Notes on a nanobody against a farnesoic acid O-methyl transferase domain protein from Anopheles

The target was the farnesoic acid O-methyl transferase domain-containing protein from Anopheles mosquitoes, in a sequence that may be one domain of it. The binder was a nanobody, a single antibody domain of 120 residues. Both chains were numbered sequentially from their first residue, so the nanobody numbers do not follow an antibody scheme. Every structure and every outcome in these notes was computed by a structure prediction model, and none has been checked by experiment.

Target sequence: MHRCSFRPFAKALLWLVLWLTIRPEQVASNGDFSYFYGVIAPTDTLCAKKVVGIGTKSPVQVDYSSKRPITAVSLDASNVAYQGFNALITRGGIGQLDITFSLNGPWVFPYYIELDYYCKAPDQH

Starting design: QVQLQESGGGLVQAGGSLRLSCAASGSLSNVVFMGWYRQAPGKQRELVAAILPSGEIGYANSVKGRFTISRDNAANTVYLQMNSLKPEDTAVYYCNVLKRIRRLEAIHYWGQGTQVTVSS

Co-folded model of the target and the binder:
């Protein structure tokens, strides 16, 4: 019992904090479905937009690599009449240079999904 | 405009079969898919089966192996063969055409729906 369980406990705390800061926020509205990861700082910039088009088969993988840390991602479906989608980060994540989503919804997406990526601004120096 | 006429619903005992038909007319350009949705009481309307212009077909997991969608291209008619029916299949079944209007915009066209009731 002289070996500290300190490291597993510290890992669990770090993992819990990471989970709390990158949890998706789901916003339901009149047929739209939205997810939001991370936090946009005042100096962050929109660094990419991607679209999953109408008629895309589910599940779909969406990859993005950035030169600056990714601080937030917004995923918004428009005209979601009856079935939304789920989003899962399968590689990378918030605060990293890469992020991959697996998007799972109806067998064929009857709507489009817009992904907006936010990144840290370049240094001003 | 797209017009959809459904038929074939009714009352059936568990383990039984029904065949739904949907005849489509009007402008069928830019169709993303044709298919069937269902809505049970107190639930959201859900996609049950769809067929793409390419002939590719998909099903909801809850109906795979029991339901079969098919299409008569000459008649613009879509069929849903429903076998091994269960009480949980009880719903209003809607024929649907999803038609692309613009690159990021599509409109659903609906039939009036046909009631399917599966008794135990």
């Amino acid at each position: 019992m002289h070996r500290c369980s300190f490291r597993p406990f510290a890992k669990a705390l770090l993992w819990l904090v990471l989970w709390l800061t990158i949890r998706p926020e789901q916003v339901a509205s009149n047929g739209d479905f939205s997810y939001f990861y991370g936090v946009i700082a005042p100096t962050d910039t929109l660094c990419a937009k991607k679209v999953v088009g109408i008629g895309t088969k589910s599940p779909v993988q969406v990859d993005y690599s950035s030169k600056r840390p990714i601080t937030a991602v917004s995923l918004d479906a428009s005209n979601v009449a009856y079935q939304g989608f789920n989003a899962l980060i399968t590689r990378g994540g918030i605060g990293q240079l890469d992020i991959t989503f697996s998007l799972n919804g109806p067998w064929v997406f009857p709507y489009y999904i817009e992904l907006d990526y936010y990144c840290k601004a370049p240094d001003q120096h | 405009q797209v017009q959809l006429q459904e038929s074939g619903g009714g009352l059936v005992q568990a383990g039984g079969s029904l065949r739904l038909s949907c005849a489509a007319s009007g402008s069928l350009s830019n169709v993303v898919f044709m298919g069937w949705y269902r809505q049970a009481p107190g639930k959201q309307r859900e996609l049950v089966a769809a067929i793409l212009p390419s002939g590719e077909i998909g099903y909801a997991n809850s109906v795979k192996g029991r339901f079969t969608i098919s299409r008569d291209n000459a008649a613009n008619t879509v069929y849903l063969q429903m076998n091994s029916l269960k009480p949980e299949d009880t719903a209003v079944y809607y024929c649907n055409v999803l038609k692309r209007i613009r690159r990021l915009e599509a409109i659903h066209y609906w039939g009036q729906g046909t009631q399917v009731t599966v008794s135990s």

In its modelled pose, the starting design met the target with all three of its variable loops and part of its framework. In CDR1, F33 lay against the target's V108 and P110. In CDR2, A50 and L52 rested on the target's W107, and E56 touched W107 too while forming a salt bridge with the target's K57. In CDR3, L98 sat on P110, L104 on Y112 and A106 on I54, while R100 touched I54 and made a hydrogen bond to its backbone. The framework added R45 and W110 against the target's Y82, E46 against Q83, and L47, which touched P106 and made a hydrogen bond to Q83 through its own backbone. The site was therefore largely greasy and aromatic, with a positive charge at K57 and polar groups around Q83. This design was the first current lead.

The first round was V32I, in CDR1. In simulations of the complex with the target, the V32I variant was predicted to bind less favorably than the current lead. V32 had only grazed the target's I54 and G55. With I32 in place, the model could not settle on a reliable placement, so no new contacts can be read. Isoleucine is slightly larger than valine and just as greasy, so the added size may have been unwelcome here. The starting design remained the lead.

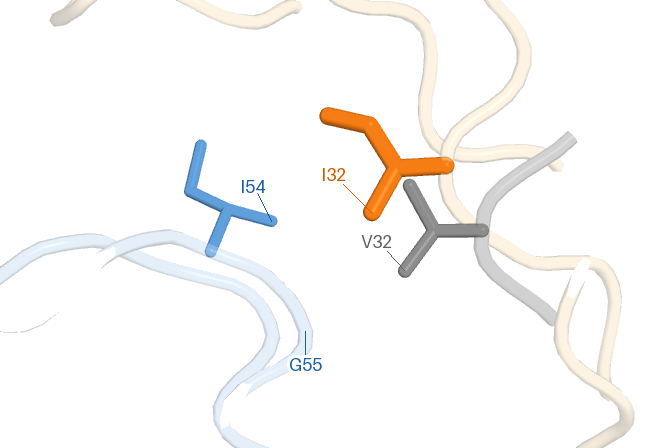
Close-up of V32I, with the old side chain in gray, the new one in orange and the target's I54 and G55 in blue. Each close-up shows one of several predicted models, with close polar atoms joined by dashes; only those that persist from model to model count as bonds in the text.

The next round was A106P, in CDR3. The A106P variant looked, by prediction, like a worse binder than the current lead. A106 had rested its small side chain on the target's I54, and the model gave no trustworthy position for P106. Proline is more rigid than alanine and has no backbone N-H to offer, which may have suited this loop poorly. The starting design stayed in place.

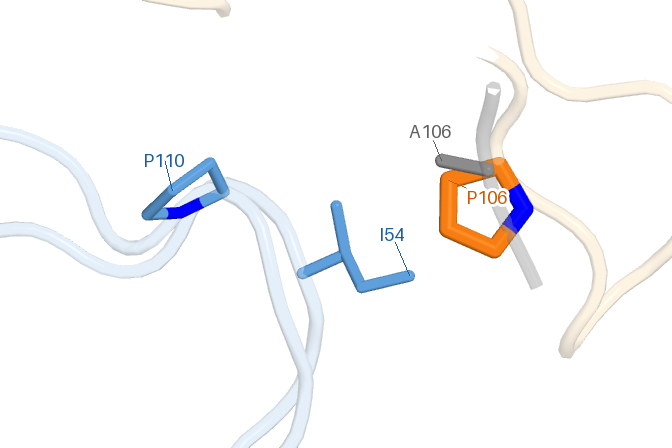
Close-up of A106P, with the variant laid onto the earlier design's pose and the target's I54 and P110 shown.

Then came L52F, in CDR2. Bearing the L52F substitution, the binder was predicted to bind the target less strongly than the current lead did. L52 had lain against the target's W107, a large aromatic surface where another aromatic ring might seem welcome. The model nevertheless found no dependable pose for F52. One possible reason is that the bulkier ring did not fit the space leucine had filled. L52 was kept, and the lead did not change.

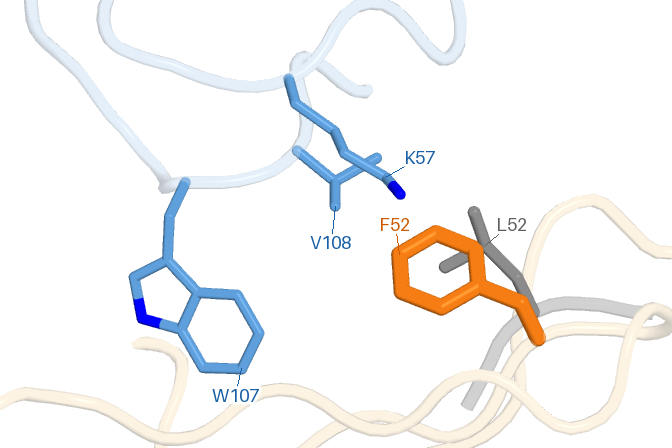
Close-up of L52F, with the target's K57, W107 and V108 shown.

The next substitution was L28F, in CDR1. In simulations of the complex with the target, the L28F variant was predicted to bind far more favorably than the current lead. Neither L28 nor F28 held a lasting contact with the target, so the change cannot be explained by anything this side chain touched directly. Instead, the whole pose shifted. F33 gained contact with the target's I54, while L47 moved onto W107 and made a backbone hydrogen bond to it. In exchange, A50 and L52 came away from W107, and R100 lost its hydrogen bond to the backbone of I54. The contacts do not show how F28 brought about the shift. L28F was carried forward as the new lead.

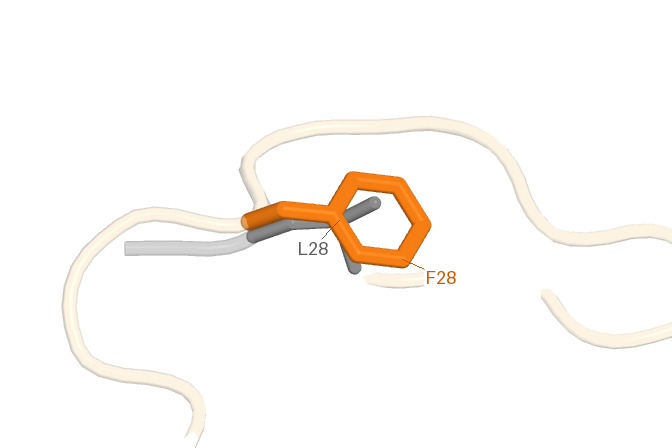
Close-up of L28F, with the old binder laid onto the new pose and no target residue close enough to be drawn.

V32 came up again, now in the L28F background, with V32F. The V32F variant looked, by prediction, like a worse binder than the current lead. In the shifted pose V32 rested on the target's I54, and F32 did the same. The framework residue Q44 even gained contact with the target's Q83. The listed contacts therefore do not account for the loss, though phenylalanine, like isoleucine before it, is larger than valine, and size may again have been the difficulty. The lead still carried V32 and L28F.

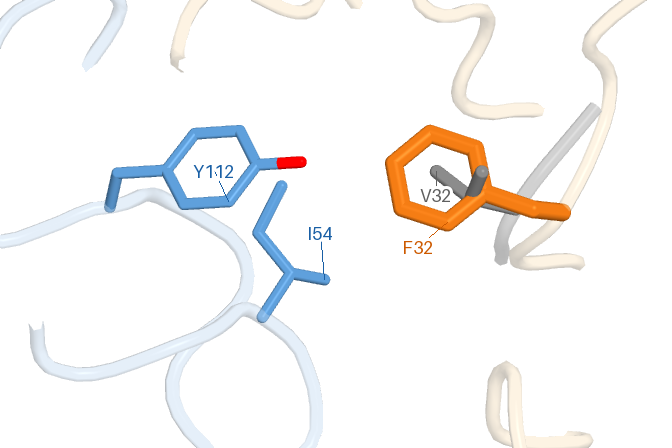
Close-up of V32F, with the old binder laid onto the new pose and the target's I54 and Y112 shown.

A106 was also revisited, with A106L. Bearing the A106L substitution, the binder was predicted to bind the target less strongly than the current lead did. In the lead, the backbone of A106 made a hydrogen bond to the target's N79. L106 kept that bond and added greasy contact with I54 and Y112. Its neighbor H108, however, lost both its touch on P110 and its hydrogen bond to the P110 backbone. The larger side chain may have gained its own contacts at the expense of those nearby. A106 stayed.

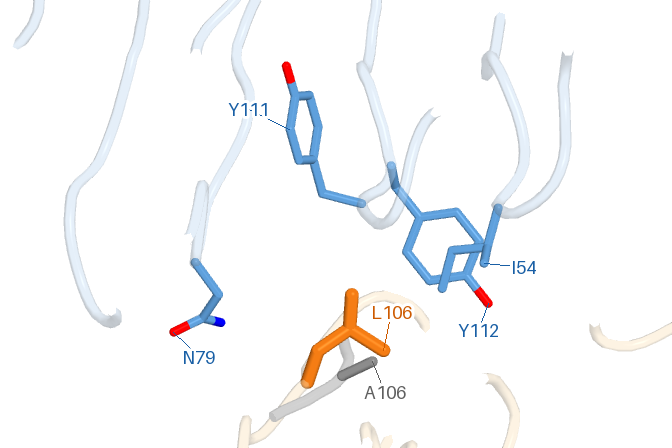
Close-up of A106L, with the target's I54, N79, Y111 and Y112 shown.

The next round was G58D, in CDR2. In simulations of the complex with the target, the G58D variant was predicted to bind far less favorably than the current lead. G58 has no side chain and had only brushed the target's W107. For D58, the model gave no pose worth trusting. Aspartate brings both bulk and a negative charge next to a large, mostly greasy ring, which may be a poor match. The lead was unchanged.

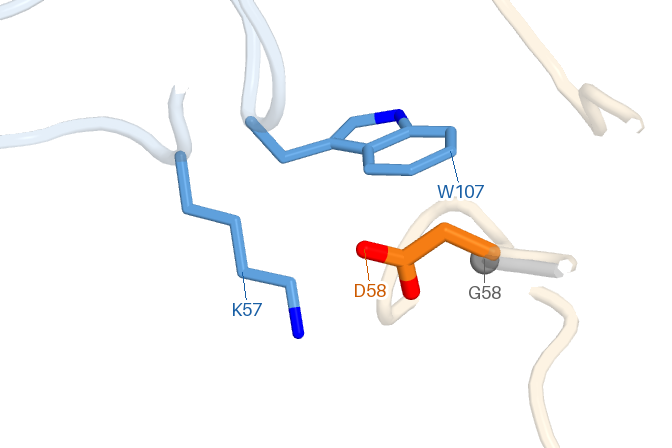
Close-up of G58D, with the variant laid onto the earlier design's pose and the target's K57 and W107 shown.

H108Y followed, in CDR3. The H108Y variant looked, by prediction, like a far worse binder than the current lead. The side chain of H108 had made hydrogen bonds to the backbones of the target's N79 and P110, and had also touched A81 and P110. No reliable arrangement emerged for Y108. Tyrosine can form hydrogen bonds too, but it is larger than histidine and may have been too big for this spot. H108 was retained.

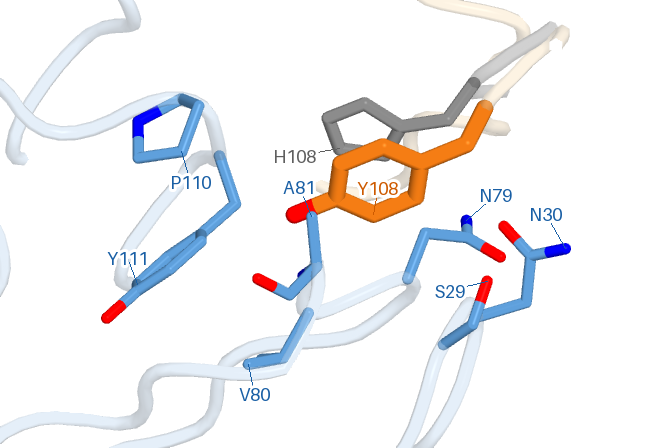
Close-up of H108Y, with the variant laid onto the earlier design's pose and the target's S29, N30, N79, V80, A81, P110 and Y111 shown.

Next was L98D, at the start of CDR3. Bearing the L98D substitution, the binder was predicted to bind the target less strongly than the current lead did. L98 had rested on the target's I54 and P110, both nonpolar. D98 kept only a faint touch on P110. Farther away, Q44 lost contact with Y82, and H108 lost its hydrogen bond to the P110 backbone. A charged side chain is likely a poor partner for a greasy surface that leucine had covered. L98 remained in the lead.

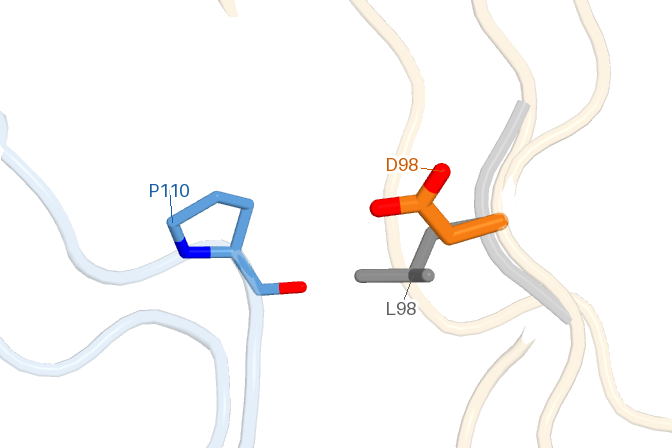
Close-up of L98D, with the old binder laid onto the new pose and the target's P110 shown.

G58 was then tested with the longer acid, as G58E. In simulations of the complex with the target, the G58E variant was predicted to bind far less favorably than the current lead. Here too, the slight contact between G58 and the target's W107 gave way to a placement the model could not vouch for. With K57 close by, an acid might have seemed attractive, but neither acid was favored at this position. Bulk, charge or both could be to blame, and these two variants cannot separate them. Glycine stayed.

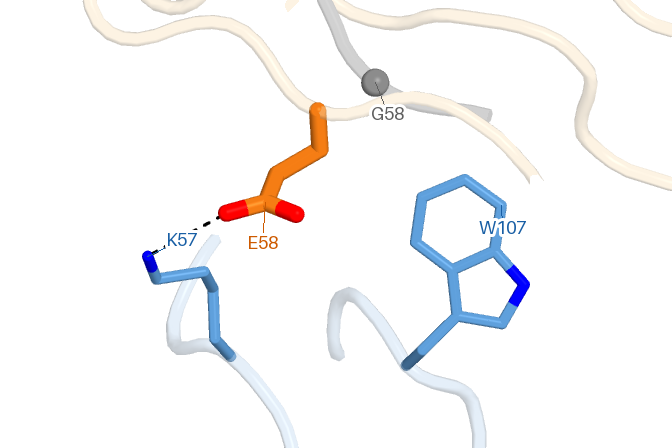
Close-up of G58E, with the target's K57 and W107 shown.

Y59F, also in CDR2, removed a single hydroxyl group. The Y59F variant looked, by prediction, like neither a better nor a worse binder than the current lead. Y59 had touched the target's W107 only lightly, and F59 did the same. A50 gained contact with W107, with no visible benefit. The hydroxyl probably contributed little to binding. The lead kept Y59.

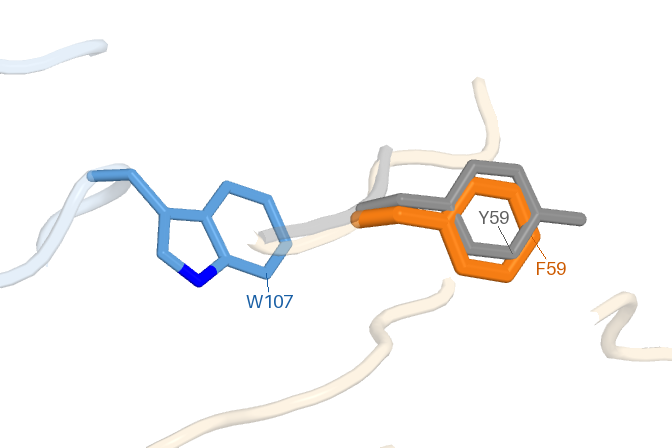
Close-up of Y59F, with the target's W107 shown.

L98F returned to CDR3 with a larger nonpolar side chain. Bearing the L98F substitution, the binder was predicted to bind the target far less strongly than the current lead did. L98 had been in contact with the target's I54 and P110, and the model offered no credible position for F98. Since phenylalanine is also greasy, polarity cannot be the complaint this time, and its larger size is the likelier one. Leucine held its place.

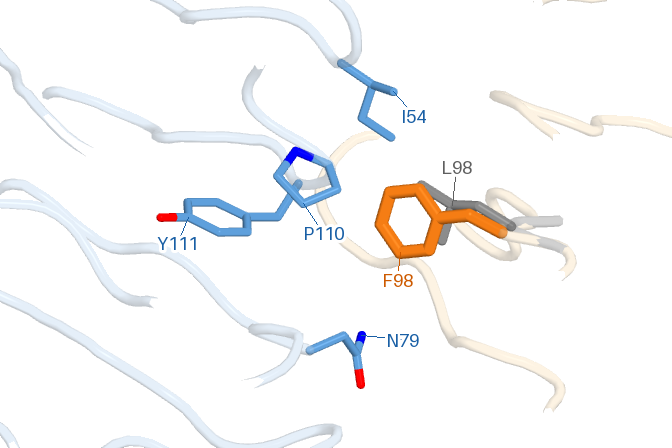
Close-up of L98F, with the variant laid onto the earlier design's pose and the target's I54, N79, P110 and Y111 shown.

The next round was I57T, in CDR2. In simulations of the complex with the target, the I57T variant was predicted to bind less favorably than the current lead. Neither I57 nor T57 held a lasting contact with the target. The differences lay in neighboring residues: L52 came off the target's V108, and P53 came off I54. Threonine is more polar than isoleucine and may have supported the loop less well, though the contacts alone do not establish that. I57 was kept.

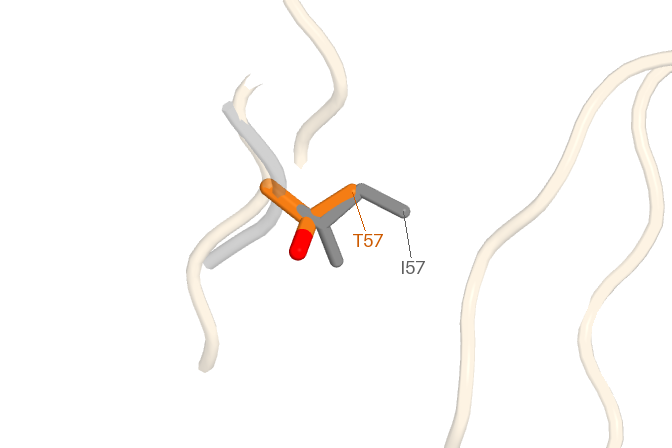
Close-up of I57T, with no target residue close enough to be drawn.

H108N then placed a smaller polar side chain in CDR3. The H108N variant looked, by prediction, like a better binder than the current lead. H108 had bonded to the backbones of the target's N79 and P110 and touched A81 and P110. N108 kept only the hydrogen bond to the N79 backbone. Asparagine is compact yet still polar, which may suit this spot, but the contacts do not explain why having fewer of them was favored. H108N joined L28F in the new lead.

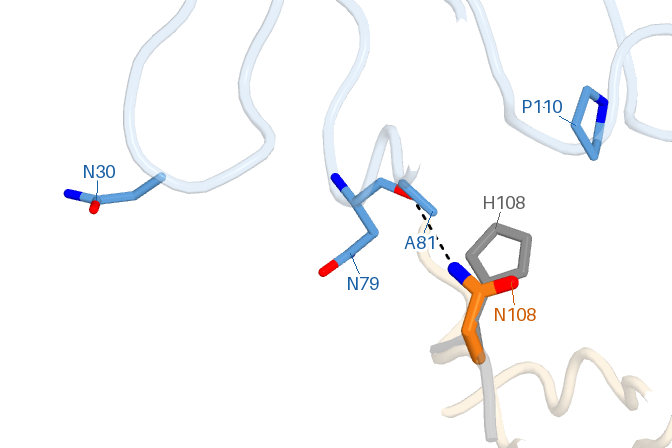
Close-up of H108N, with the target's N30, N79, A81 and P110 shown.

E56L, in CDR2, replaced an acid with a greasy side chain. Bearing the E56L substitution, the binder was predicted to bind the target far less strongly than the current lead did. E56 had formed a salt bridge with the target's K57, while L56 made only weak contact with G55 and K57. V32 gained contact with I54, but L52 lost V108, P53 lost I54, and E105 lost its hydrogen bond to N79. Leucine cannot pair with a positive charge, so the missing salt bridge is a likely part of the loss. E56 stayed.

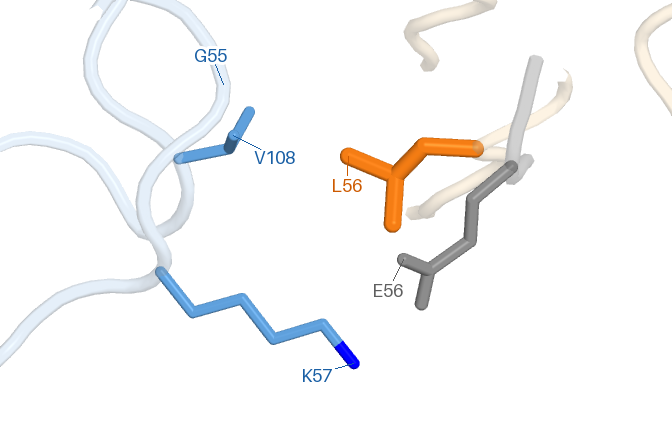
Close-up of E56L, with the target's G55, K57 and V108 shown.

The overall best was therefore the starting design carrying L28F + H108N, predicted to bind far better than the start. Its interface was modelled with moderate confidence, so individual contacts deserve some caution.

Final design: QVQLQESGGGLVQAGGSLRLSCAASGSFSNVVFMGWYRQAPGKQRELVAAILPSGEIGYANSVKGRFTISRDNAANTVYLQMNSLKPEDTAVYYCNVLKRIRRLEAINYWGQGTQVTVSS

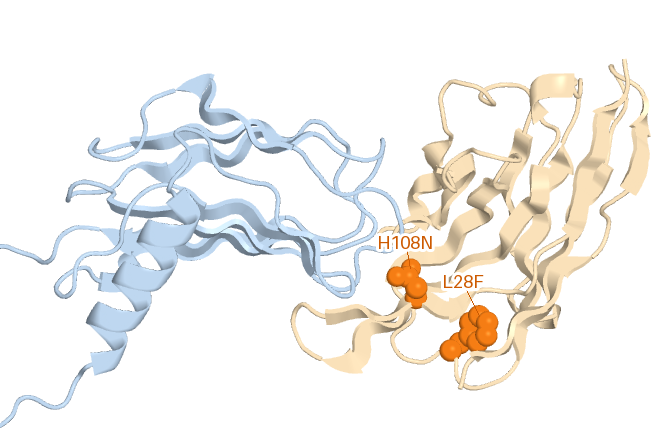
The whole final complex, with the target in pale blue, the binder in pale orange and the side chains that differ from the start, F28 and N108, as orange spheres.

Taken together, the predictions favored a binder that covers the target's greasy patch with nonpolar side chains of the right size. In the final model, F33 lay on I54, V108 and P110, L98 on I54 and P110, L52 on V108, P53 on I54, and L104 on V51, Y112 and E114. L47 and A60 covered W107. At 98, leucine was preferred to both a charged and a larger aromatic side chain. At 32, valine was preferred to isoleucine and phenylalanine, and at 52, leucine to phenylalanine. More grease was not automatically better.

The polar edge called for specific partners. An acid at 56 suited K57, but acids at 58, beside W107, were strongly disfavored, so glycine is the safer choice there. Around N79, the final model used the side chains of E105 and N108 and the backbone of A106. Position 108 favored a compact polar residue, with asparagine ahead of histidine and tyrosine far behind, while position 106 favored alanine over proline or leucine. In the framework, Q44, R45 and W110 gathered around Y82, though none of them was varied.

Two positions mattered without touching the target: phenylalanine was favored at 28 and isoleucine over threonine at 57, for reasons the contacts leave open. The hydroxyl of Y59 seemed dispensable. The predictions therefore advise against oversized side chains at 32, 52, 98, 106 and 108, against charge at 98 and 58, and against giving up the acid at 56.